# Antibody Fv variants against a Spirosoma DUF4296 protein

The starting design is an antibody Fv that lies across a helical face of a DUF4296 domain-containing protein from Spirosoma, with VH making most of the contacts. All structures and binding effects described here are predicted by computation, and none has been measured in a laboratory.

Target sequence: MLLSGWLVAACTAPENKPPEHLLTQDQMASILIDVHLAEAKISRINLHSTDSANIVYKHLEGAIFKKNGVDTATYRKSYIFYSSHPADMEAIYKRVTEELKKKVDAHSPKTS

Starting design: VH: EVQLVESGGGLVQPGGSLRLSCAASGYLFTVYPLNWVRQAPGKGLEWMGWIIPKFGDTIYADSVKGRFTFSLDTSKSTAYLQMNSLRAEDTAVYYCARLGPFGGFDYWGQGTLVTVSS VL: DIQMTQSPSSLSASVGDRVTITCKASQNINKFLAWYQQKPGKAPKALIYSASKLQSGVPYRFSGSGSGTDFTLTISSLQPEDFATYYCQQYNSPPLTFGQGTKVEIK

Backbone model:
Amino acid sequence: MLLSGWLVAACTAPENKPPEHLLTQDQMASILIDVHLAEAKISRINLHSTDSANIVYKHLEGAIFKKNGVDTATYRKSYIFYSSHPADMEAIYKRVTEELKKKVDAHSPKTS
Amino acid sequence: EVQLVESGGGLVQPGGSLRLSCAASGYLFTVYPLNWVRQAPGKGLEWMGWIIPKFGDTIYADSVKGRFTFSLDTSKSTAYLQMNSLRAEDTAVYYCARLGPFGGFDYWGQGTLVTVSS
Amino acid sequence: DIQMTQSPSSLSASVGDRVTITCKASQNINKFLAWYQQKPGKAPKALIYSASKLQSGVPYRFSGSGSGTDFTLTISSLQPEDFATYYCQQYNSPPLTFGQGTKVEIK
Repeated sequence: MLLSGWLVAACTAPENKPPEHLLTQDQMASILIDVHLAEAKISRINLHSTDSANIVYKHLEGAIFKKNGVDTATYRKSYIFYSSHPADMEAIYKRVTEELKKKVDAHSPKTS
Repeated sequence: EVQLVESGGGLVQPGGSLRLSCAASGYLFTVYPLNWVRQAPGKGLEWMGWIIPKFGDTIYADSVKGRFTFSLDTSKSTAYLQMNSLRAEDTAVYYCARLGPFGGFDYWGQGTLVTVSS
Repeated sequence: DIQMTQSPSSLSASVGDRVTITCKASQNINKFLAWYQQKPGKAPKALIYSASKLQSGVPYRFSGSGSGTDFTLTISSLQPEDFATYYCQQYNSPPLTFGQGTKVEIK
């Protein structure tokens, strides 16, 4: 039994182990809400090329990360983890969908 | 509207190489994992792996690991499948498909046929 | 890896019949199962996600049920356009494996 050697041989980490600084579902939802709002903004602007849309999105993305207080590496590790964990991603996107609907409803004329 | 369009299929000799393209439009390419799926003539669907377009991280199925490589050109909203050391058993229609927010592949391309034959 | 086994491999049915296709996972996949329809020469089309949630635009005669390891796709009253091959797929964990398919043919 090599109990003391496990730290050295742990080159094969458990496949479902969360990253050390995993964003919460609420933090992921907040970022993804802003990502989808940015997508909607870009789709309303009649940009002439995919390159122009990508440049605009990259600028908006920087503001999204700054607003939410996250760095790219933390978001990357969290996104990869949740992409393989559909229960968590479902919970995240239920929140995203609910919040996006509220924003659409809040800007719609009221009908009686 | 969401669209995925594969291209680059054709006839290739055993041991040859071929690069397929999957052009995405109508959605923000970087938000959803993009999957490659193949179907040999008269056979079922085989998942080959995915790539996360924002970061380039990949998972490969064992059947293609080492011979096939996924890559991206995010400026063109396009994914690529590089196939090397092709064999007769790689003959198939190759699809790209988007993993939806609630799971499952909600949008598929039309497929591109790769025939590996002498 | 999670193996997905469909039953039957093929069936013959008449328009108006109730058709049931089963899918069994080799381990618990919760509700993370999708169903696809594929007609000859066409790409697969999403029918159901999360075991029982109907994809937008899919007729209500299609329904899905199950959780854990045992899942069912039901077509309540088969229509001429429903003659196709049906695939289940688990997306609980990579590799995202498919069942071998069930061909539904006209009797």

Residues are numbered sequentially along each chain, not by an antibody numbering scheme. Binder residues carry the prefix VH or VL, and all others belong to the target.

In CDR-H1, VH L28 rests against target E39 and Y57. In CDR-H2, VH W50, VH I52 and VH F55 cover the helical stretch from Y75 to S83, while VH K54 and VH D57 form salt bridges with E61 and R76, respectively. CDR-H3 sits on Y93 and its neighbours. VL F32 and VL Y91 meet P86, and VL K31 pairs with E90. Each mutant is made from, and compared with, the best design so far, called the parent sequence.

1. VH D57->T is predicted to diminish binding. The CDR-H2 aspartate forms a salt bridge with target R76 and lies against I80. Threonine keeps the I80 contact but has no charge to offer the arginine, which probably explains the loss. A backbone hydrogen bond from framework residue VH S75 to N54 also disappears.

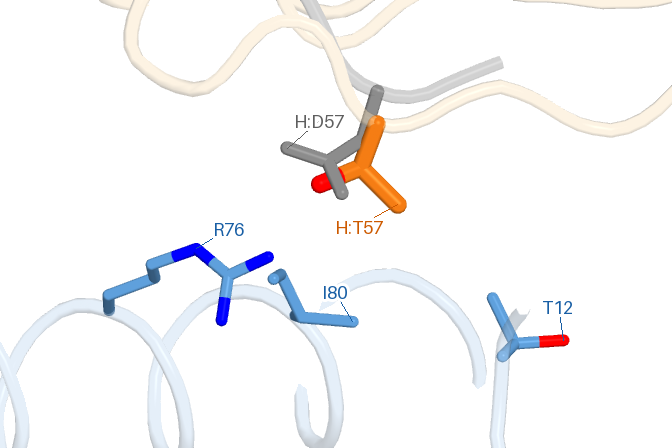
VH D57->T beside target R76 and I80, with the old side chain in gray, the new one in orange and target residues in blue. The close-ups each come from a single predicted structure, whose polar contacts are dashed; the text goes by what most predictions agree on, which may be fewer bonds.

2. VH I59->T + VL Y91->L is predicted to bind much more weakly. In CDR-H2, VH I59 only grazes target S84, and threonine makes no lasting contact. In CDR-L3, VL Y91 packs against P86, which leucine hardly reaches. Aromatic rings stack well on proline, so losing the ring is a plausible cause, although neither substitution is tested alone.

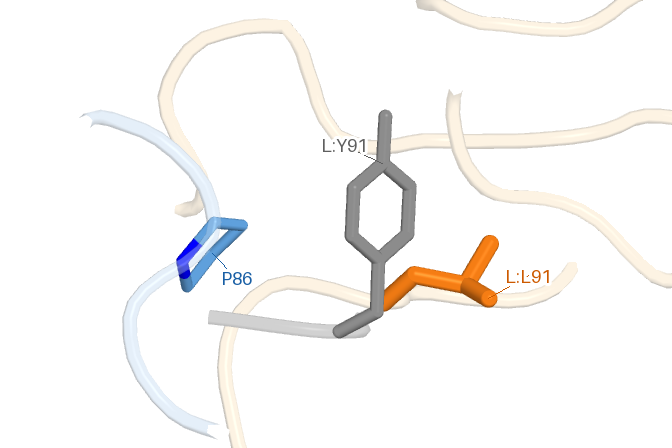
VL Y91->L beside target P86.

3. VH P101->N + VL P94->H is predicted to boost binding, and this mutant becomes the parent sequence. The CDR-H3 asparagine lies on target Y93 as the proline did, and the CDR-L3 histidine likewise only brushes S84. Elsewhere, VH V31 gains packing with V35 and VH K54 with E61, while VH S75 loses its hydrogen bond to N54. Removing two prolines may let the loops settle differently, but the contacts at the substituted positions do not explain the gain.

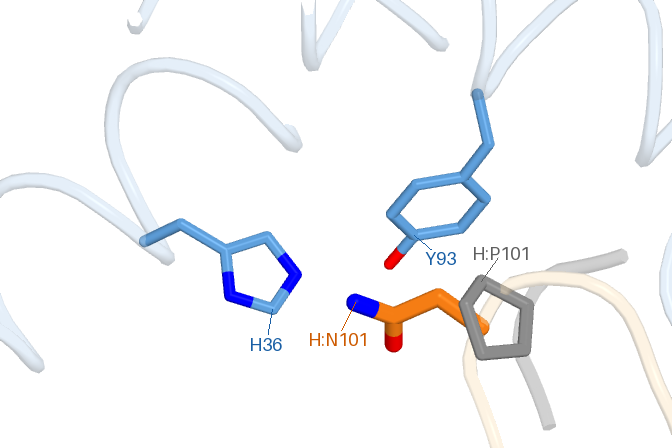
VH P101->N with target H36 and Y93.

4. With VH F55->T, predicted binding is sharply reduced. The CDR-H2 phenylalanine lies against both Y75 and R76 of the target, whereas threonine reaches only R76. A short, polar side chain probably cannot cover the surface that the ring does. VH Y32 also loses its packing against H36.

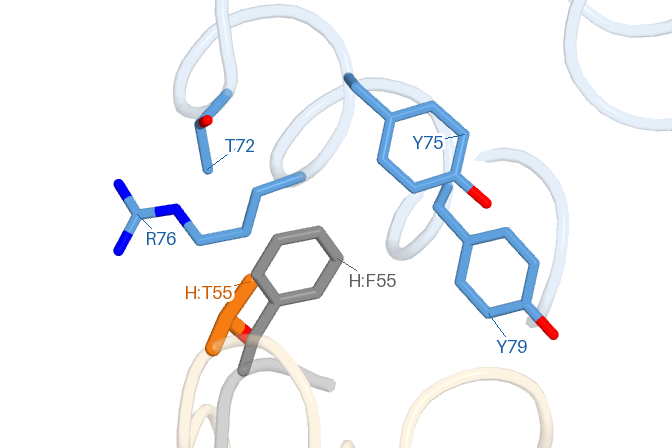
VH F55->T among target T72, Y75, R76 and Y79.

5. VH Y32->F is predicted to bind worse. In the parent sequence, this CDR-H1 tyrosine rests on target H36 and E39 and forms a hydrogen bond with E39. Phenylalanine keeps only a marginal contact with E39. The two side chains differ by a single hydroxyl, which suggests that the hydrogen bond also holds the ring in place.

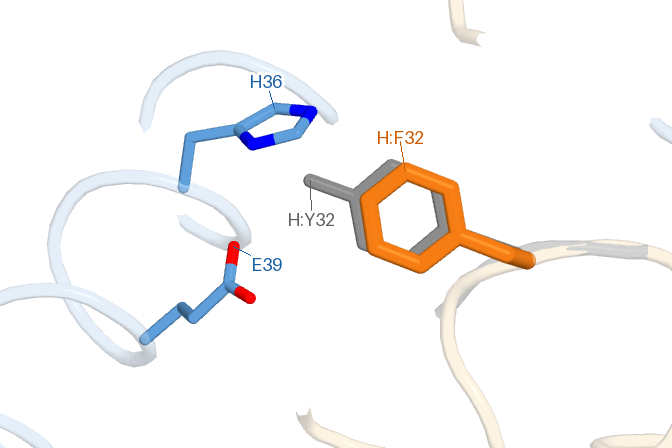
VH Y32->F next to target H36 and E39.

6. VH T30->W + VL F32->L is predicted to diminish binding greatly. In CDR-H1, the threonine just brushes target Y57, while tryptophan lies against N54, Y57 and K58 and hydrogen-bonds to N54. In CDR-L1, leucine keeps the phenylalanine's contacts with P86 and A87. VH Y32 loses its packing on H36, but the contacts do not readily explain so large a drop. Crowding by the tryptophan and loss of the flat VL ring are both possible causes.

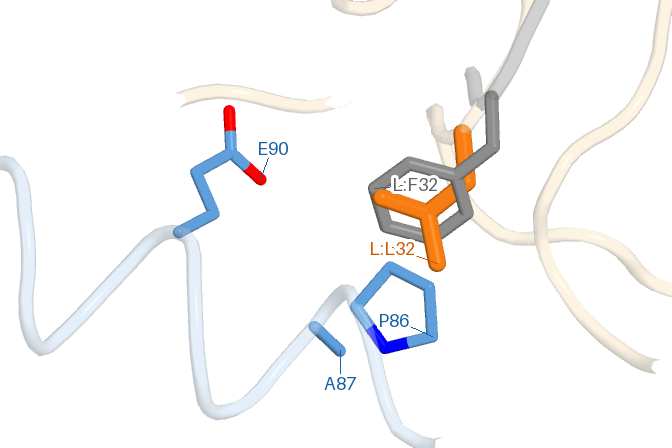
VL F32->L with target P86, A87 and E90.

7. VH L28->I is predicted to bind more tightly and is carried forward. Both side chains contact target I42 and Y57 from CDR-H1, but isoleucine exchanges the leucine's contact with E39 for one with A53. Its branch, closer to the backbone, may fit this nonpolar patch better. VH V31 also gains packing with Y57 and VL F32 with E90, while framework residue VH T74 gives up a backbone hydrogen bond to N54.

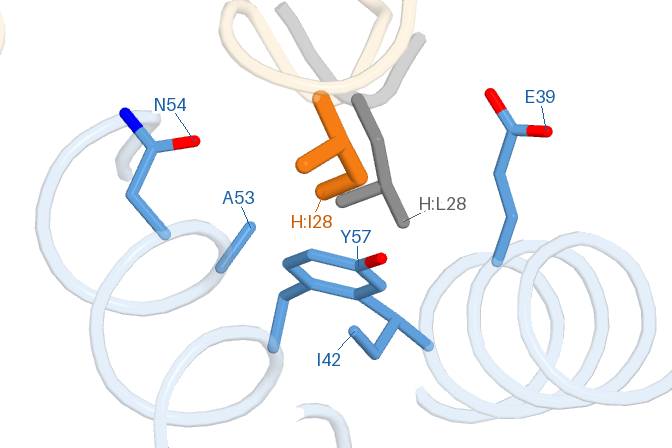
VH L28->I among target E39, I42, A53, N54 and Y57.

8. For VH F55->W + VL H94->D, predicted binding is greatly reduced. The phenylalanine here touches target T72, Y75 and R76, whereas tryptophan covers Y75, R76 and Y79, and nearby VH W50 loses S83. VL H94, which rests on S84 in the current parent sequence, gives way to an aspartate with no stable contact. The larger ring may disturb CDR-H2, or the lost VL contact may matter, and this mutant cannot separate the two.

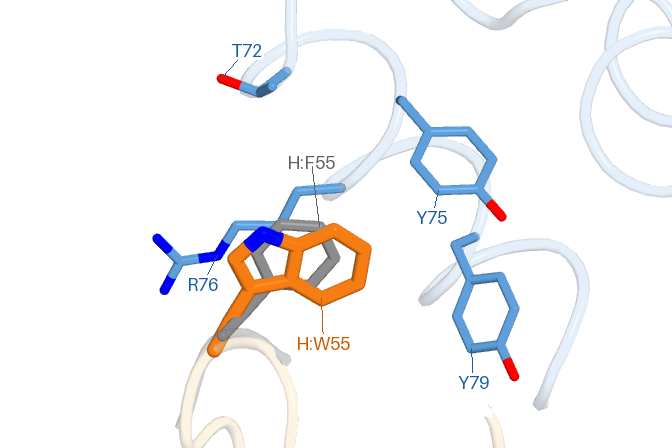
VH F55->W with target T72, Y75, R76 and Y79.

9. VH K54->E is predicted to bind far worse. The CDR-H2 lysine lies along target E61 and forms a salt bridge with it, so glutamate would put like charges side by side. Repulsion is a likely explanation, but the mutant cannot be placed reliably on the target, and its contacts are unknown.

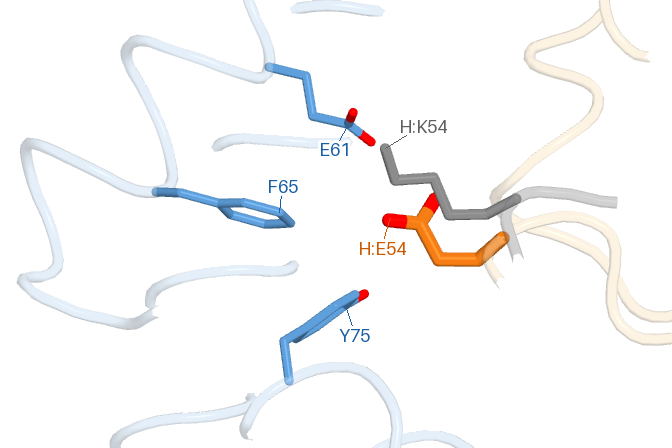
VH K54->E laid onto the parent's pose, with target E61, F65 and Y75.

10. VH I28->P is predicted to weaken binding severely. Isoleucine spans target I42, A53 and Y57, while proline touches only E39. Other CDR-H1 contacts go too: VH V31 leaves Y57, and VH Y32 loses both its packing and its hydrogen bond with E39. Proline probably both underfills the patch and distorts the loop, and the return of the hydrogen bond from VH T74 to N54 does not compensate.

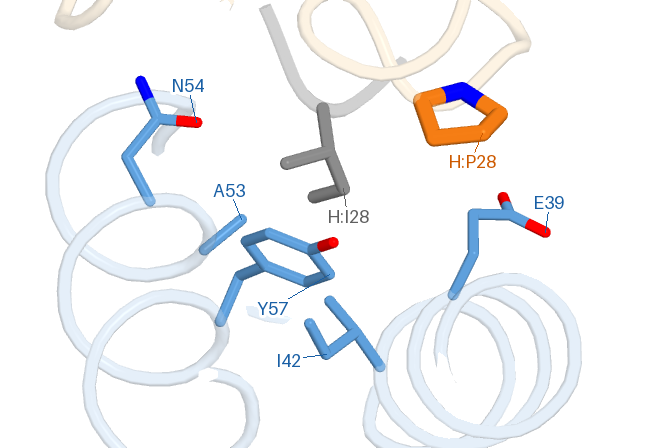
VH I28->P near target E39, I42, A53, N54 and Y57.

11. VH P33->Q + VH N101->M leaves predicted binding about unchanged, and the parent sequence stays. In CDR-H1, glutamine trades the proline's packing on target Y79 for a hydrogen bond to S83. In CDR-H3, methionine keeps Y93 and also reaches H36 and T97. VL S50 and VL Y91 gain hydrogen bonds to E90, but VH F102 loses Y93 and VL F32 loses P86, so gains and losses may cancel.

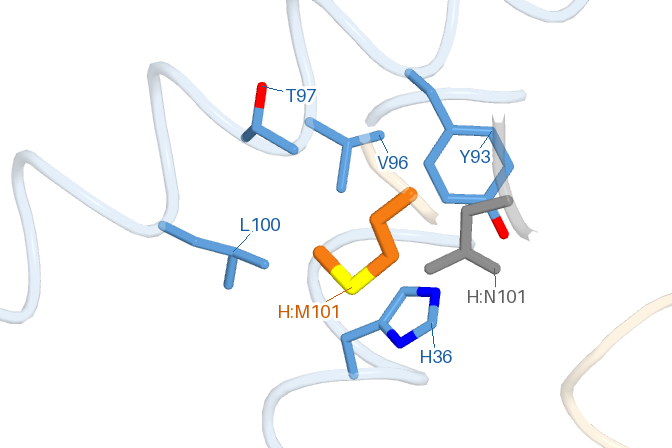
VH N101->M with target H36, Y93, V96, T97 and L100.

12. With VH P33->I, predicted binding is improved, and the substitution joins the parent sequence. Isoleucine sits against target Y79 just as proline does. Around it, VH I28 adds a contact with E39, the backbone of VH F29 hydrogen-bonds to N54, and VH F102 reaches K94, although VH I52 loses I80. A nonpolar residue without proline's backbone constraint may let CDR-H1 seat better while keeping Y79 covered.

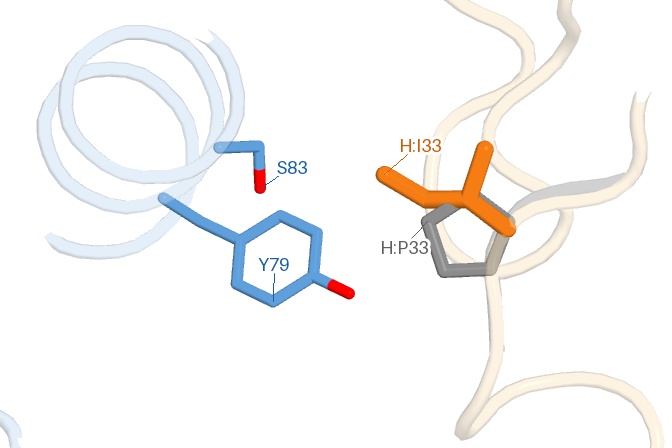
VH P33->I beside target Y79 and S83.

13. VH Y32->I is predicted to bind more weakly. The tyrosine's packing on target H36 and E39 and its hydrogen bond to E39 all vanish, and isoleucine finds no persistent contact in their place. Together with mutant 5, this suggests that a nonpolar side chain is not enough here and that the site favors a ring tipped with a hydroxyl.

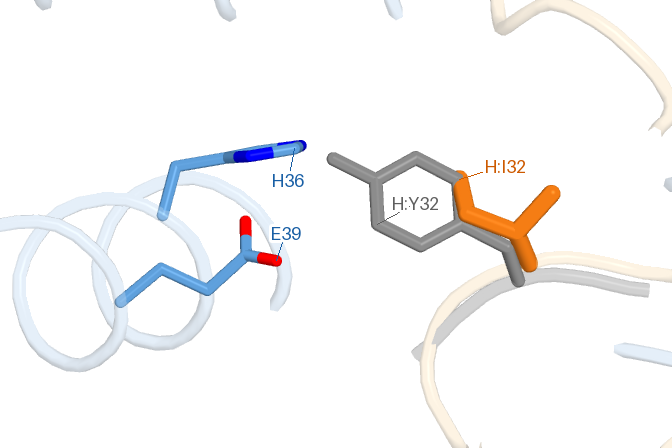
VH Y32->I with target H36 and E39.

14. VH G26->N + VH I33->Y is predicted to diminish binding. At the start of CDR-H1, the glycine has no regular partner, and asparagine only skims target T50. Tyrosine keeps the isoleucine's contact with Y79 and adds packing and a hydrogen bond with S83. However, VH W50 loses S83, VH I52 moves from Y79 to I80, and VH F29 loses its bond to N54. The tyrosine may displace its neighbours, though replacing a flexible glycine could also contribute.

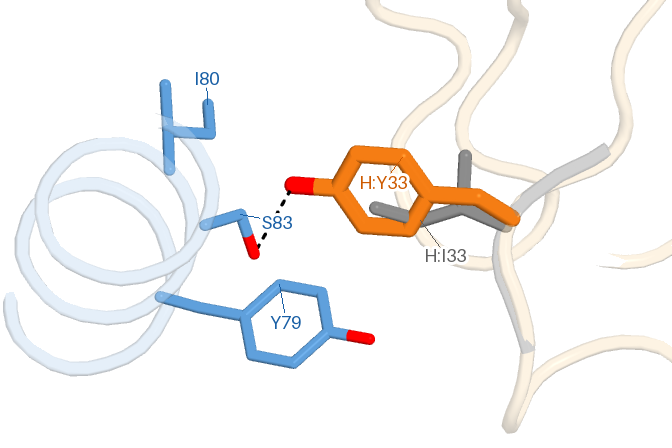
VH I33->Y next to target Y79, I80 and S83.

15. VH F55->K is predicted to bind much worse. The ring's contacts with target Y75 and R76 are lost, and lysine makes no sustained contact. The Fv shifts on the target, taking VH I28 away from I42 and A53 and toward E61. As with threonine in mutant 4, the missing ring is the likely cause, and a positive charge near R76 may add to the cost.

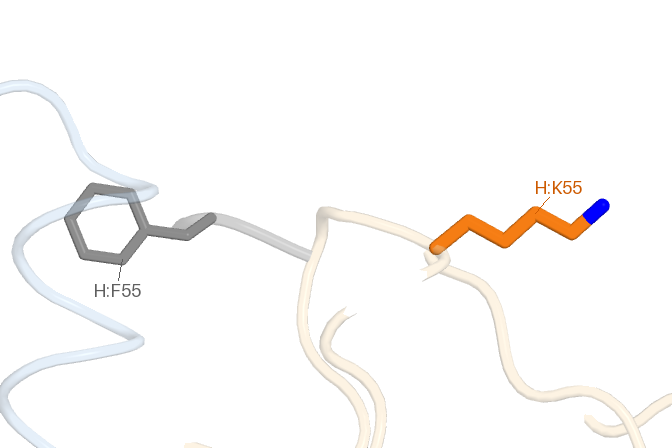
VH F55->K with the parent binder laid onto the mutant's pose, where no target residue is near enough to draw.

16. With VH Y27->L + VL N92->Y, predicted binding is essentially unchanged, and the parent sequence is kept. Before and after, the CDR-H1 position only grazes target E39, and the CDR-L3 position only grazes S84 and P86. Both appear to lie at the rim of the interface, where side-chain size may matter little.

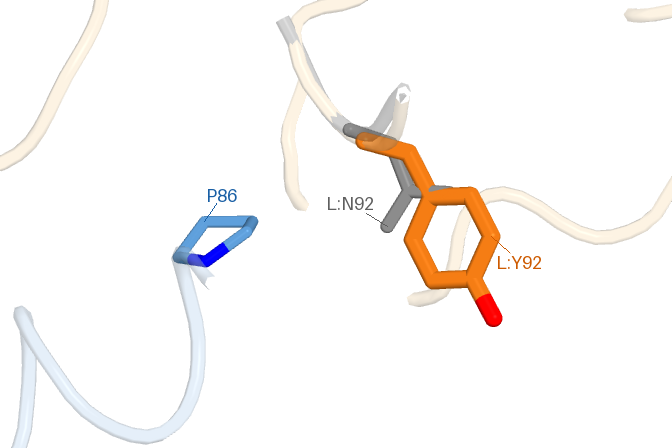
VL N92->Y beside target P86.

The best design overall is mutant 12, which carries VH L28->I + VH P33->I + VH P101->N + VL P94->H. It is predicted to bind far better than the starting design, and its interface is modelled with confidence.

Final design: VH: EVQLVESGGGLVQPGGSLRLSCAASGYIFTVYILNWVRQAPGKGLEWMGWIIPKFGDTIYADSVKGRFTFSLDTSKSTAYLQMNSLRAEDTAVYYCARLGNFGGFDYWGQGTLVTVSS VL: DIQMTQSPSSLSASVGDRVTITCKASQNINKFLAWYQQKPGKAPKALIYSASKLQSGVPYRFSGSGSGTDFTLTISSLQPEDFATYYCQQYNSHPLTFGQGTKVEIK

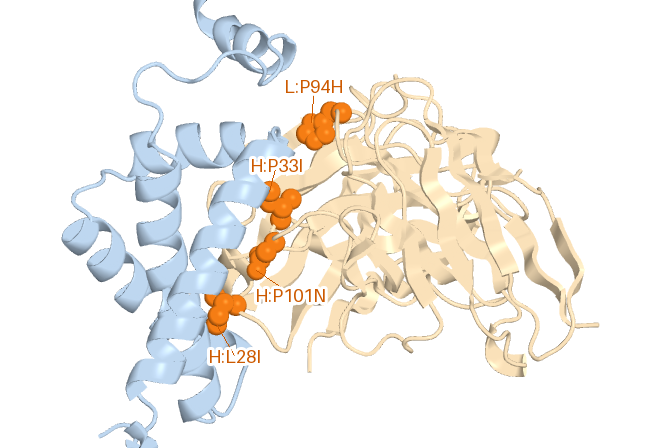
The whole final complex, with the target in pale blue, the binder in pale orange and side chains that differ from the start as orange spheres.

The predictions favor a binder anchored by CDR-H1 and CDR-H2. In CDR-H1, they prefer a branched nonpolar residue, VH I28, on the target patch formed by I42, A53 and Y57, and another, VH I33, on Y79. Between them, VH Y32 supplies a ring for H36 and a hydrogen bond to E39. In CDR-H2, they favor the phenyl ring of VH F55 against Y75 and R76, flanked by a positive charge at VH K54 for E61 and a negative one at VH D57 for R76.

The rest of the modelled interface relies on VH N101 and VH F102 around Y93, the aromatic VL F32 and VL Y91 on P86, VL K31 opposite E90, and VL H94 on S84. Preferences here are less certain, because these positions are changed only in pairs or not at all.

The predictions argue against removing or reversing the CDR-H2 charges, replacing VH F55 with a small polar or positive residue, dropping the hydroxyl of VH Y32, and putting proline in place of VH I28. Extra bulk also calls for caution, since the paired mutants that gain contacts through larger side chains are predicted to bind no better, and often worse.